# Substitutions in a minibinder against a Clostridium peptidoglycan-binding domain-containing protein

The target is a peptidoglycan-binding domain-containing protein from Clostridium.

Target sequence: MSVEIQKLKDEKIKDIQDYLNCKYSKERGFLISCDGLYNKELAIALIYALHRLEGFPVSICNDFDGRLLEGVKNNLPILIPGEKNDFVILLQHYLYCIGYKDIKFTGIYDNSTKNAVSNFALSNKLGNTTIVIPKVWESLVENLLYLN

Starting binder: MKKRKKERNREERFELIERRWMEGKLAPDMALALFYANDNPDKDLEELKKMVEKDIKEHPNILKYFKKDPKKVFEKIEKADDELEEELEKELQ

Predicted structure:
Amino acid sequence: MSVEIQKLKDEKIKDIQDYLNCKYSKERGFLISCDGLYNKELAIALIYALHRLEGFPVSICNDFDGRLLEGVKNNLPILIPGEKNDFVILLQHYLYCIGYKDIKFTGIYDNSTKNAVSNFALSNKLGNTTIVIPKVWESLVENLLYLN
Amino acid sequence: MKKRKKERNREERFELIERRWMEGKLAPDMALALFYANDNPDKDLEELKKMVEKDIKEHPNILKYFKKDPKKVFEKIEKADDELEEELEKELQ
Repeated sequence: MSVEIQKLKDEKIKDIQDYLNCKYSKERGFLISCDGLYNKELAIALIYALHRLEGFPVSICNDFDGRLLEGVKNNLPILIPGEKNDFVILLQHYLYCIGYKDIKFTGIYDNSTKNAVSNFALSNKLGNTTIVIPKVWESLVENLLYLN
Repeated sequence: MKKRKKERNREERFELIERRWMEGKLAPDMALALFYANDNPDKDLEELKKMVEKDIKEHPNILKYFKKDPKKVFEKIEKADDELEEELEKELQ
């Protein structure tokens, strides 16, 4: 237990968990842990949130497994700097979980969000991209699923 | 559009595109095309068109961001880029 499985609680991860539970509280079967620890449950919930914002019909009970990635291609938004919307909040949640810990969950595509996107894209061989196009979303999703 | 192997003023150009579209002085579809170009300074116009066409084939929803007519946008992008570059030169002096 000691050295092999030590994770520190993260208050901003807990904020993300609270946000998702609150936003999707009326969805059948949606309730995730709110303990400040990143895990596969949170990764799946973040991908579920992306589909819900896309308007893609998913059932959390039936699609938590591998089917969420297949839906990612259908209605992914393009996000550019200056936008203010729920997709930007979700992008900021994704980036924070992936390791961009200075990001704030403002819902505004600000310079810190742009810089995190660019650094993420470079690290994932997507070029020095400052906008979020669908291939960036696909890479973000893959990174969330295979964290840790 | 000529290839720009290593682009000077990429950050300043980015800020100018952003400002113009947020102020309503640049149509959103043209702003998107100019961001694509600024993010890919090593691509000429034909390479950029092919990249966008490939992205659209892989993700058809991109078409809505070009009002379903990317050819019309790219027919005008060189003029828009020239105007952007001219304005940028004035601001940097």

All structures and effects described here come from computational prediction, and none has been measured.

## Step 1: Tyr65→His

Tyr65, in binder helix 4, lies against target Pro77 and Ile78 and hydrogen-bonds to the Ile78 backbone. With histidine, predicted affinity decreases, and the starting design remains the incumbent, the best so far. His65 retains only the packing against Ile78, and binder Tyr36 loses touch with target Ile133. The looser hold on this target loop probably explains the cost.

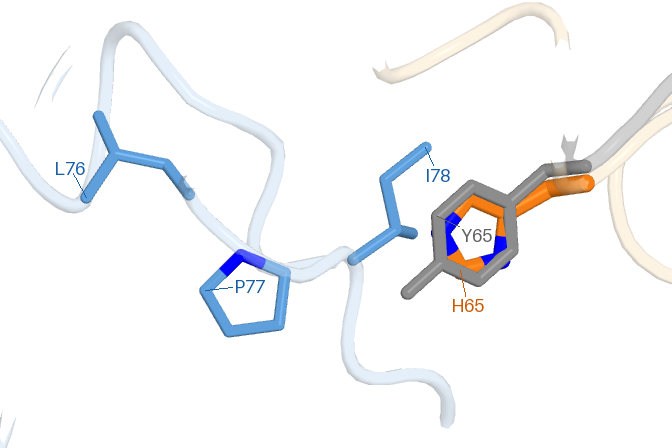
Tyr65→His, with the old side chain in gray, the new one in orange, and target Leu76, Pro77 and Ile78 in blue. Throughout, dashed lines are the polar contacts of just the one model drawn; the text follows the consensus of the predictions, so the two can differ.

## Step 2: Asp39→Leu

Asp39, in binder helix 2, contacts target Thr129 and Thr130, hydrogen-bonding to both the backbone and side chain of Thr130. Predicted binding is far weaker with leucine, which is discarded. The variant cannot be placed reliably on the target, plausibly because a hydrocarbon side chain cannot supply those hydrogen bonds.

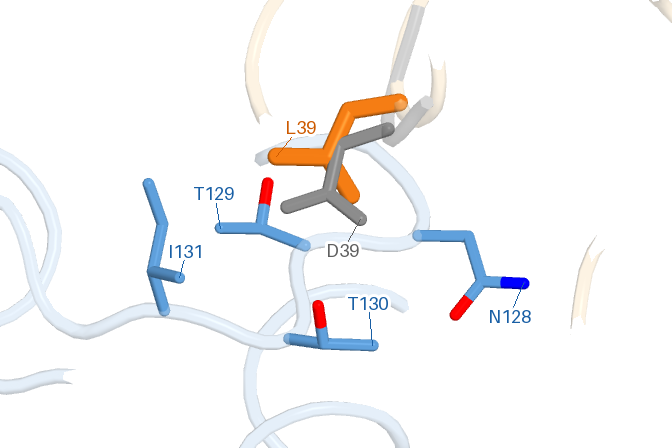
Asp39→Leu, overlaid on the earlier design's pose, near target Thr129 and Thr130.

## Step 3: Asn61→Thr

In binder helix 4, Asn61 touches target Asn74 and Asn75 and hydrogen-bonds to the Leu76 backbone. Threonine leaves predicted affinity essentially unchanged, so the incumbent stays. The Asn74 contact goes but the others survive, suggesting that another small polar residue can do this job.

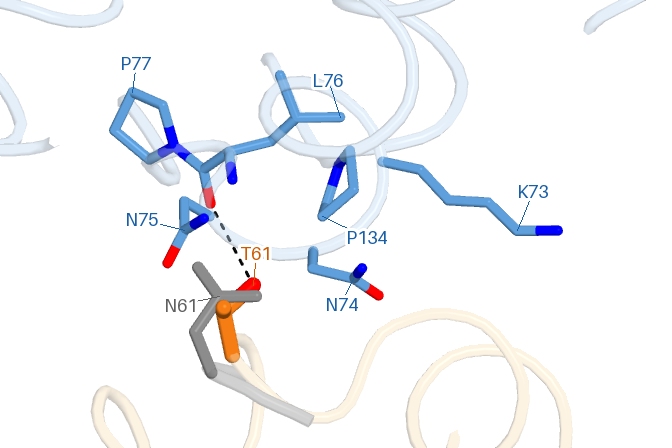
Asn61→Thr beside target Asn74, Asn75 and Leu76.

## Step 4: Glu18→Asp

Glu18, in binder helix 1, rests against target Pro81. The modelled interface deteriorates sharply with aspartate, and glutamate is retained. No dependable bound arrangement emerges. Since the charge is the same, shorter reach or aspartate's lower helix propensity may be responsible, though the original contact hardly explains so large an effect.

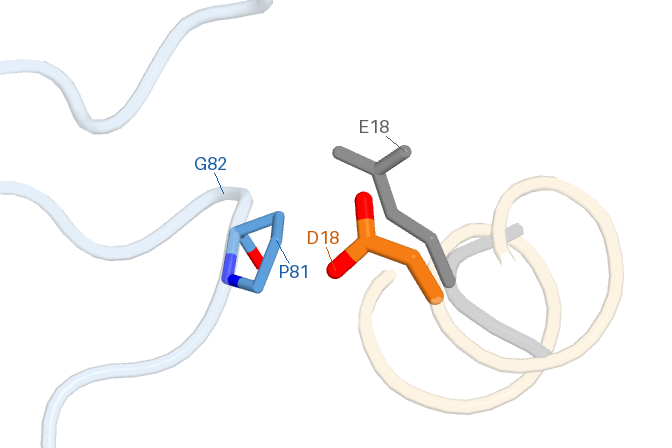
Asp replacing Glu18, superimposed on the earlier design's pose, with target Pro81 and Gly82.

## Step 5: Leu32→Ile

Leu32, in binder helix 2, meets target Ile78. Predicted affinity increases greatly with isoleucine, and this variant becomes the incumbent. Ile32 reaches target Ile80 as well as Ile78. Moving the side chain's branch point closer to the backbone seems to fit this hydrophobic patch better without adding bulk.

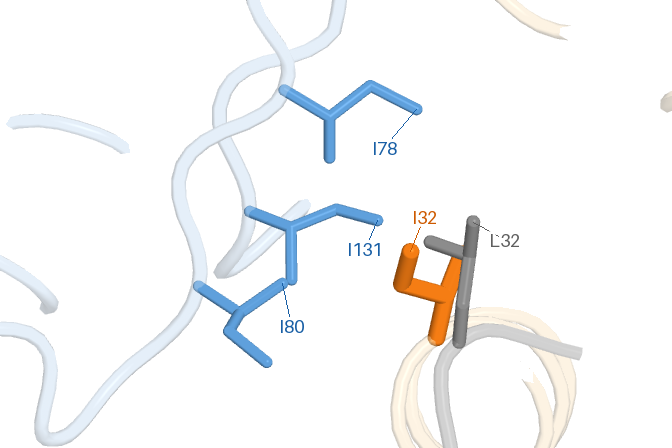
Leu32→Ile with target Ile78, Ile80 and Ile131.

## Step 6: Glu7→Pro and Pro28→Arg

Neither Glu7, in a binder loop, nor Pro28, in helix 2, makes lasting contact with the target. Together the substitutions are expected to enhance affinity, and both join Ile32 in the incumbent.

Pro7 still makes no consistent contact, whereas Arg28 hydrogen-bonds to the target's Ile78 backbone and forms a salt bridge with its Glu83. Elsewhere, binder Arg10 and Asp39 lose hydrogen bonds to target Asn128 and Thr129, respectively, and binder Glu18 stops packing against target Gly82. Arginine's reach and charge offer a plausible explanation, but this step cannot separate the two substitutions.

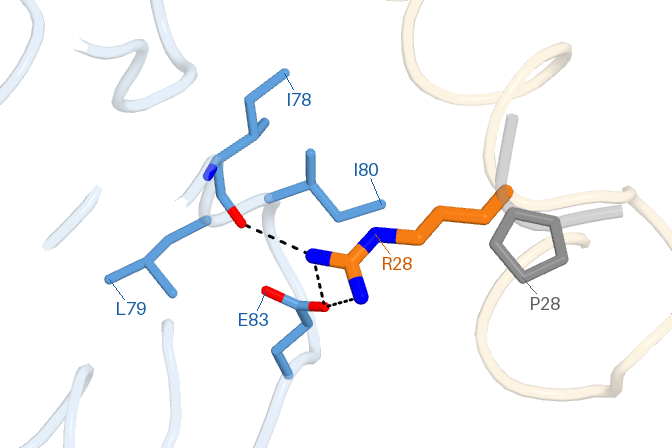
Pro28→Arg with target Ile78, Ile80 and Glu83.

## Step 7: Asp39→Thr

Binder Asp39 still contacts target Thr129 and hydrogen-bonds to Thr130. Threonine makes predicted binding much weaker and is not kept. Thr39 touches only Thr129. Helix 1 contacts also shift: binder Glu18 replaces Glu11 as the partner of target Lys114, and binder Phe14 loses target Pro81 and Lys114. Given the leucine result, the Thr130 site appears to favor a carboxylate, for which a hydroxyl is no substitute.

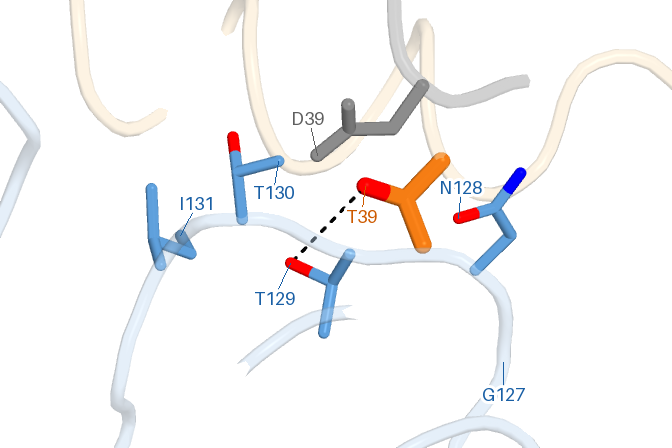
Asp39→Thr beside the target stretch from Gly127 to Ile131.

## Step 8: Arg10→Tyr and Asp55→Tyr

Arg10, in binder helix 1, only grazes target Asn128, while Asp55, in helix 3, forms a salt bridge with target Lys135. Predicted affinity decreases steeply, so the incumbent stands.

Tyr10 finds no stable partner. Tyr55 lies against target Ile133, Pro134 and Lys135 and hydrogen-bonds to the Lys135 backbone, but the salt bridge is gone, and binder His59 loses target Lys135 and Glu138. The new packing may not repay these losses, although either substitution could contribute.

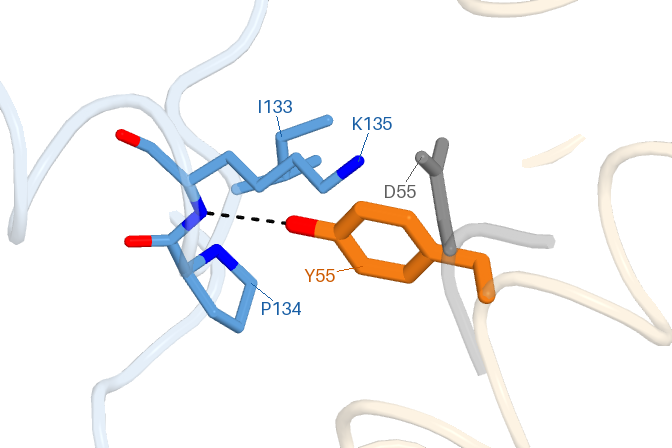
Asp55→Tyr with target Ile133, Pro134 and Lys135.

## Step 9: Asn61→Gln and Tyr65→His

From binder helix 4, Asn61 and Tyr65 hydrogen-bond to the target backbone at Leu76 and Ile78, respectively. With both replaced, predicted binding is about the same, and neither substitution is carried forward.

Gln61 keeps asparagine's contacts and adds target Pro134 and a hydrogen bond to the Lys73 backbone. Unlike in step 1, His65 preserves tyrosine's contacts, which may be why it is tolerated. That difference could stem from Gln61 or from the substitutions adopted in between.

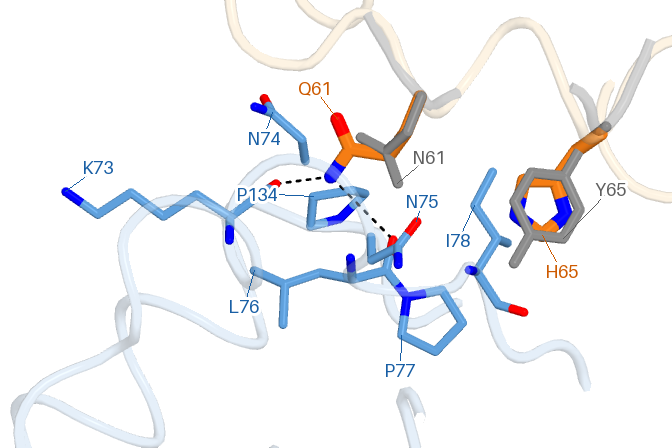
Asn61→Gln and Tyr65→His along target Lys73 to Ile78, with Pro134.

## Step 10: Arg10→Ala and Arg28→Ile

Binder Arg10 brushes target Asn128, and binder Arg28 engages target Glu83 and the Ile78 backbone. This pair is expected to reduce affinity greatly and is dropped. Ala10 has no persistent contact, Ile28 scarcely reaches target Ile80, and binder Trp21 loses its hydrogen bond to the target's Pro81 backbone. Loss of Arg28's polar interactions is a likely cause, but Arg10 is also replaced in the costly step 8 and may matter too.

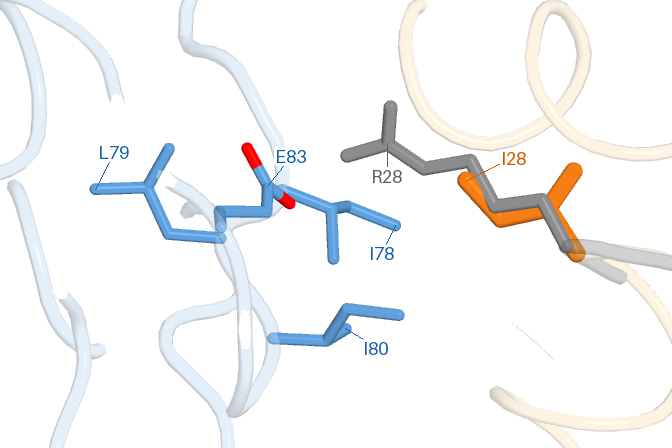
Arg28→Ile with target Ile78, Ile80 and Glu83.

## Step 11: Asn61→Gln

Binder Asn61, which contacts target Asn74, Asn75 and Leu76, now changes to glutamine alone. Predicted affinity holds roughly level, leaving the incumbent in place. The longer amide adds a hydrogen bond to the target's Lys73 backbone, while binder Lys64 loses its bond to target Asn75. Gains and losses may simply cancel.

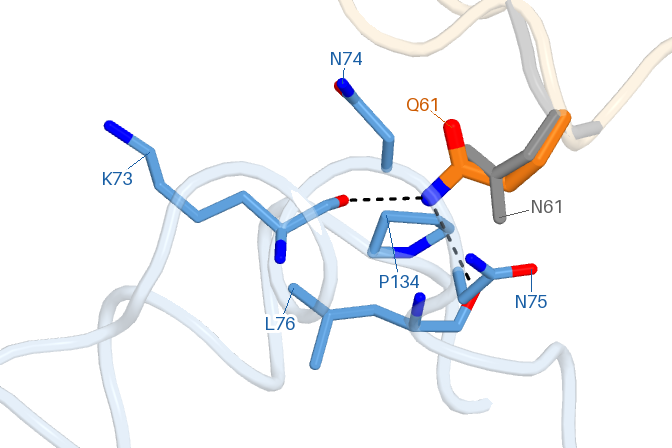
Asn61→Gln with target Lys73, Asn74, Asn75 and Leu76.

## Step 12: Met22→Glu

Met22, in binder helix 1, sits against target Gly82. The modelled interface deteriorates with glutamate, so methionine stays. Glu22 still touches Gly82, and the contacts do not explain the decline. One possibility is that a negative charge is unwelcome near target Glu83.

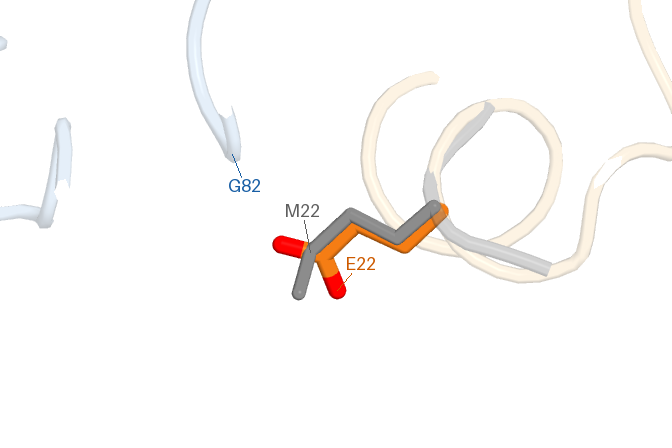
Met22→Glu beside target Gly82.

## Step 13: Tyr65→Ile

Binder Tyr65 covers target Pro77 and Ile78 and bonds to the latter's backbone. Predicted binding is weaker with isoleucine, and tyrosine remains. Ile65 keeps only the Ile78 packing, as His65 does in step 1. Across these variants, what seems to count is preserving the Pro77 contact and the backbone hydrogen bond.

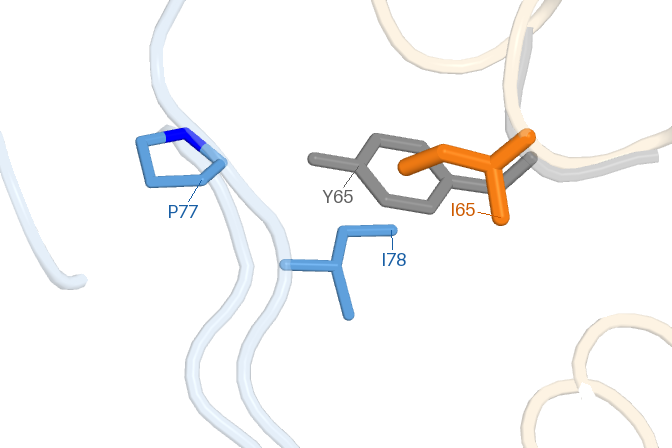
Tyr65→Ile with target Pro77 and Ile78.

## Step 14: Phe35→Pro

Phe35, in binder helix 2, nestles among target Ile80, Pro81 and Ile131. Proline brings a large decrease in predicted affinity and is rejected. Pro35 reaches only Ile131, and target Pro81 also loses its packing with binder Phe14 and its hydrogen bond with binder Trp21. Removing the ring probably leaves a hydrophobic gap, and proline may also distort the helix.

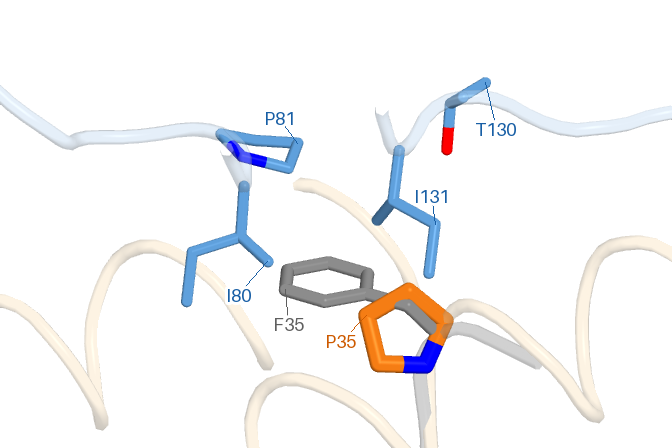
Phe35→Pro with target Ile80, Pro81 and Ile131.

## Step 15: Asp55→Ser

Binder Asp55 pairs with target Lys135. With serine, the modelled interface deteriorates severely, and the incumbent is unchanged. The prediction yields no trustworthy placement for this variant. Both here and in step 8 a neutral residue replaces the aspartate, which suggests that the salt bridge matters.

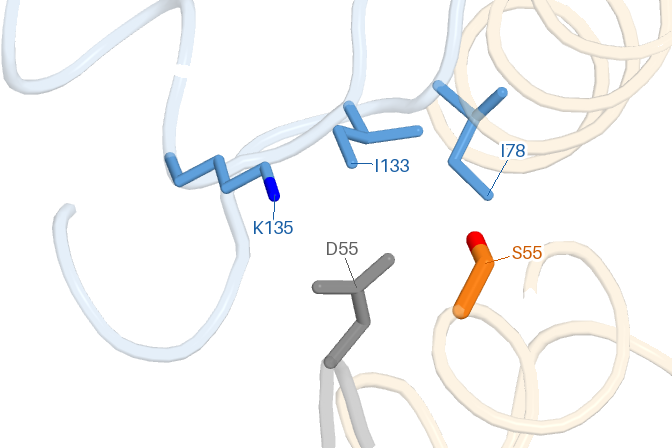
Asp55→Ser, overlaid on the earlier design's pose, with target Ile78, Ile133 and Lys135.

## The resulting design

The best design overall comes from step 6 and carries Glu7→Pro, Pro28→Arg and Leu32→Ile. Its interface is modelled with confidence, and its predicted binding is far stronger than that of the starting design.

Final binder: MKKRKKPRNREERFELIERRWMEGKLARDMAIALFYANDNPDKDLEELKKMVEKDIKEHPNILKYFKKDPKKVFEKIEKADDELEEELEKELQ

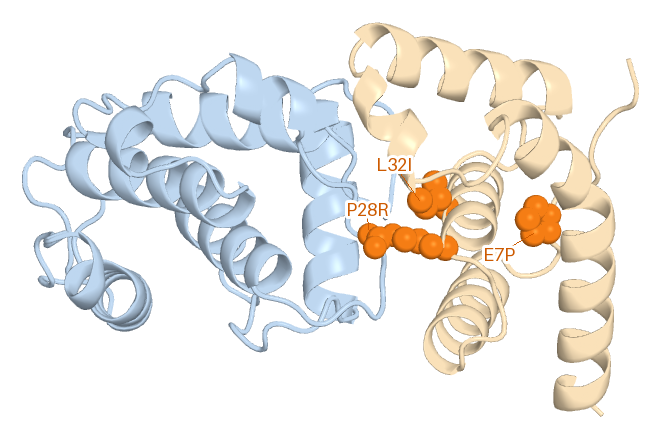
The whole final complex, with the target in pale blue, the binder in pale orange, and the Pro7, Arg28 and Ile32 side chains as orange spheres.

## What this target wants from a binder

The predictions favor close hydrophobic packing over target Ile78, Ile80, Pro81 and Ile131. The binder supplies this with an aromatic ring at position 35 and isoleucine rather than leucine at 32, although Ile32's extra contact with Ile80 does not persist in the final model. Binder Phe14, Trp21, Tyr36 and Ile62 also cover this surface, but no step tests them.

Around that patch, the predictions favor matched polar groups on the binder: aspartate at 39 for target Thr130, aspartate at 55 for target Lys135, and glutamate at 18 beside target Pro81 and Gly82. Arginine at 28 appears to suit target Glu83 and the Ile78 backbone, though the evidence comes only from paired substitutions. Binder position 65 does best with a ring that both touches target Pro77 and hydrogen-bonds to the Ile78 backbone, while position 61 accepts asparagine, threonine or glutamine.

The changes to avoid, according to the predictions, are removing the carboxylate at binder position 39 or 55, shortening Glu18, and placing glutamate at 22, proline at 35 or isoleucine at 65. Extra contacts alone are not expected to enhance affinity, particularly when they displace existing polar interactions.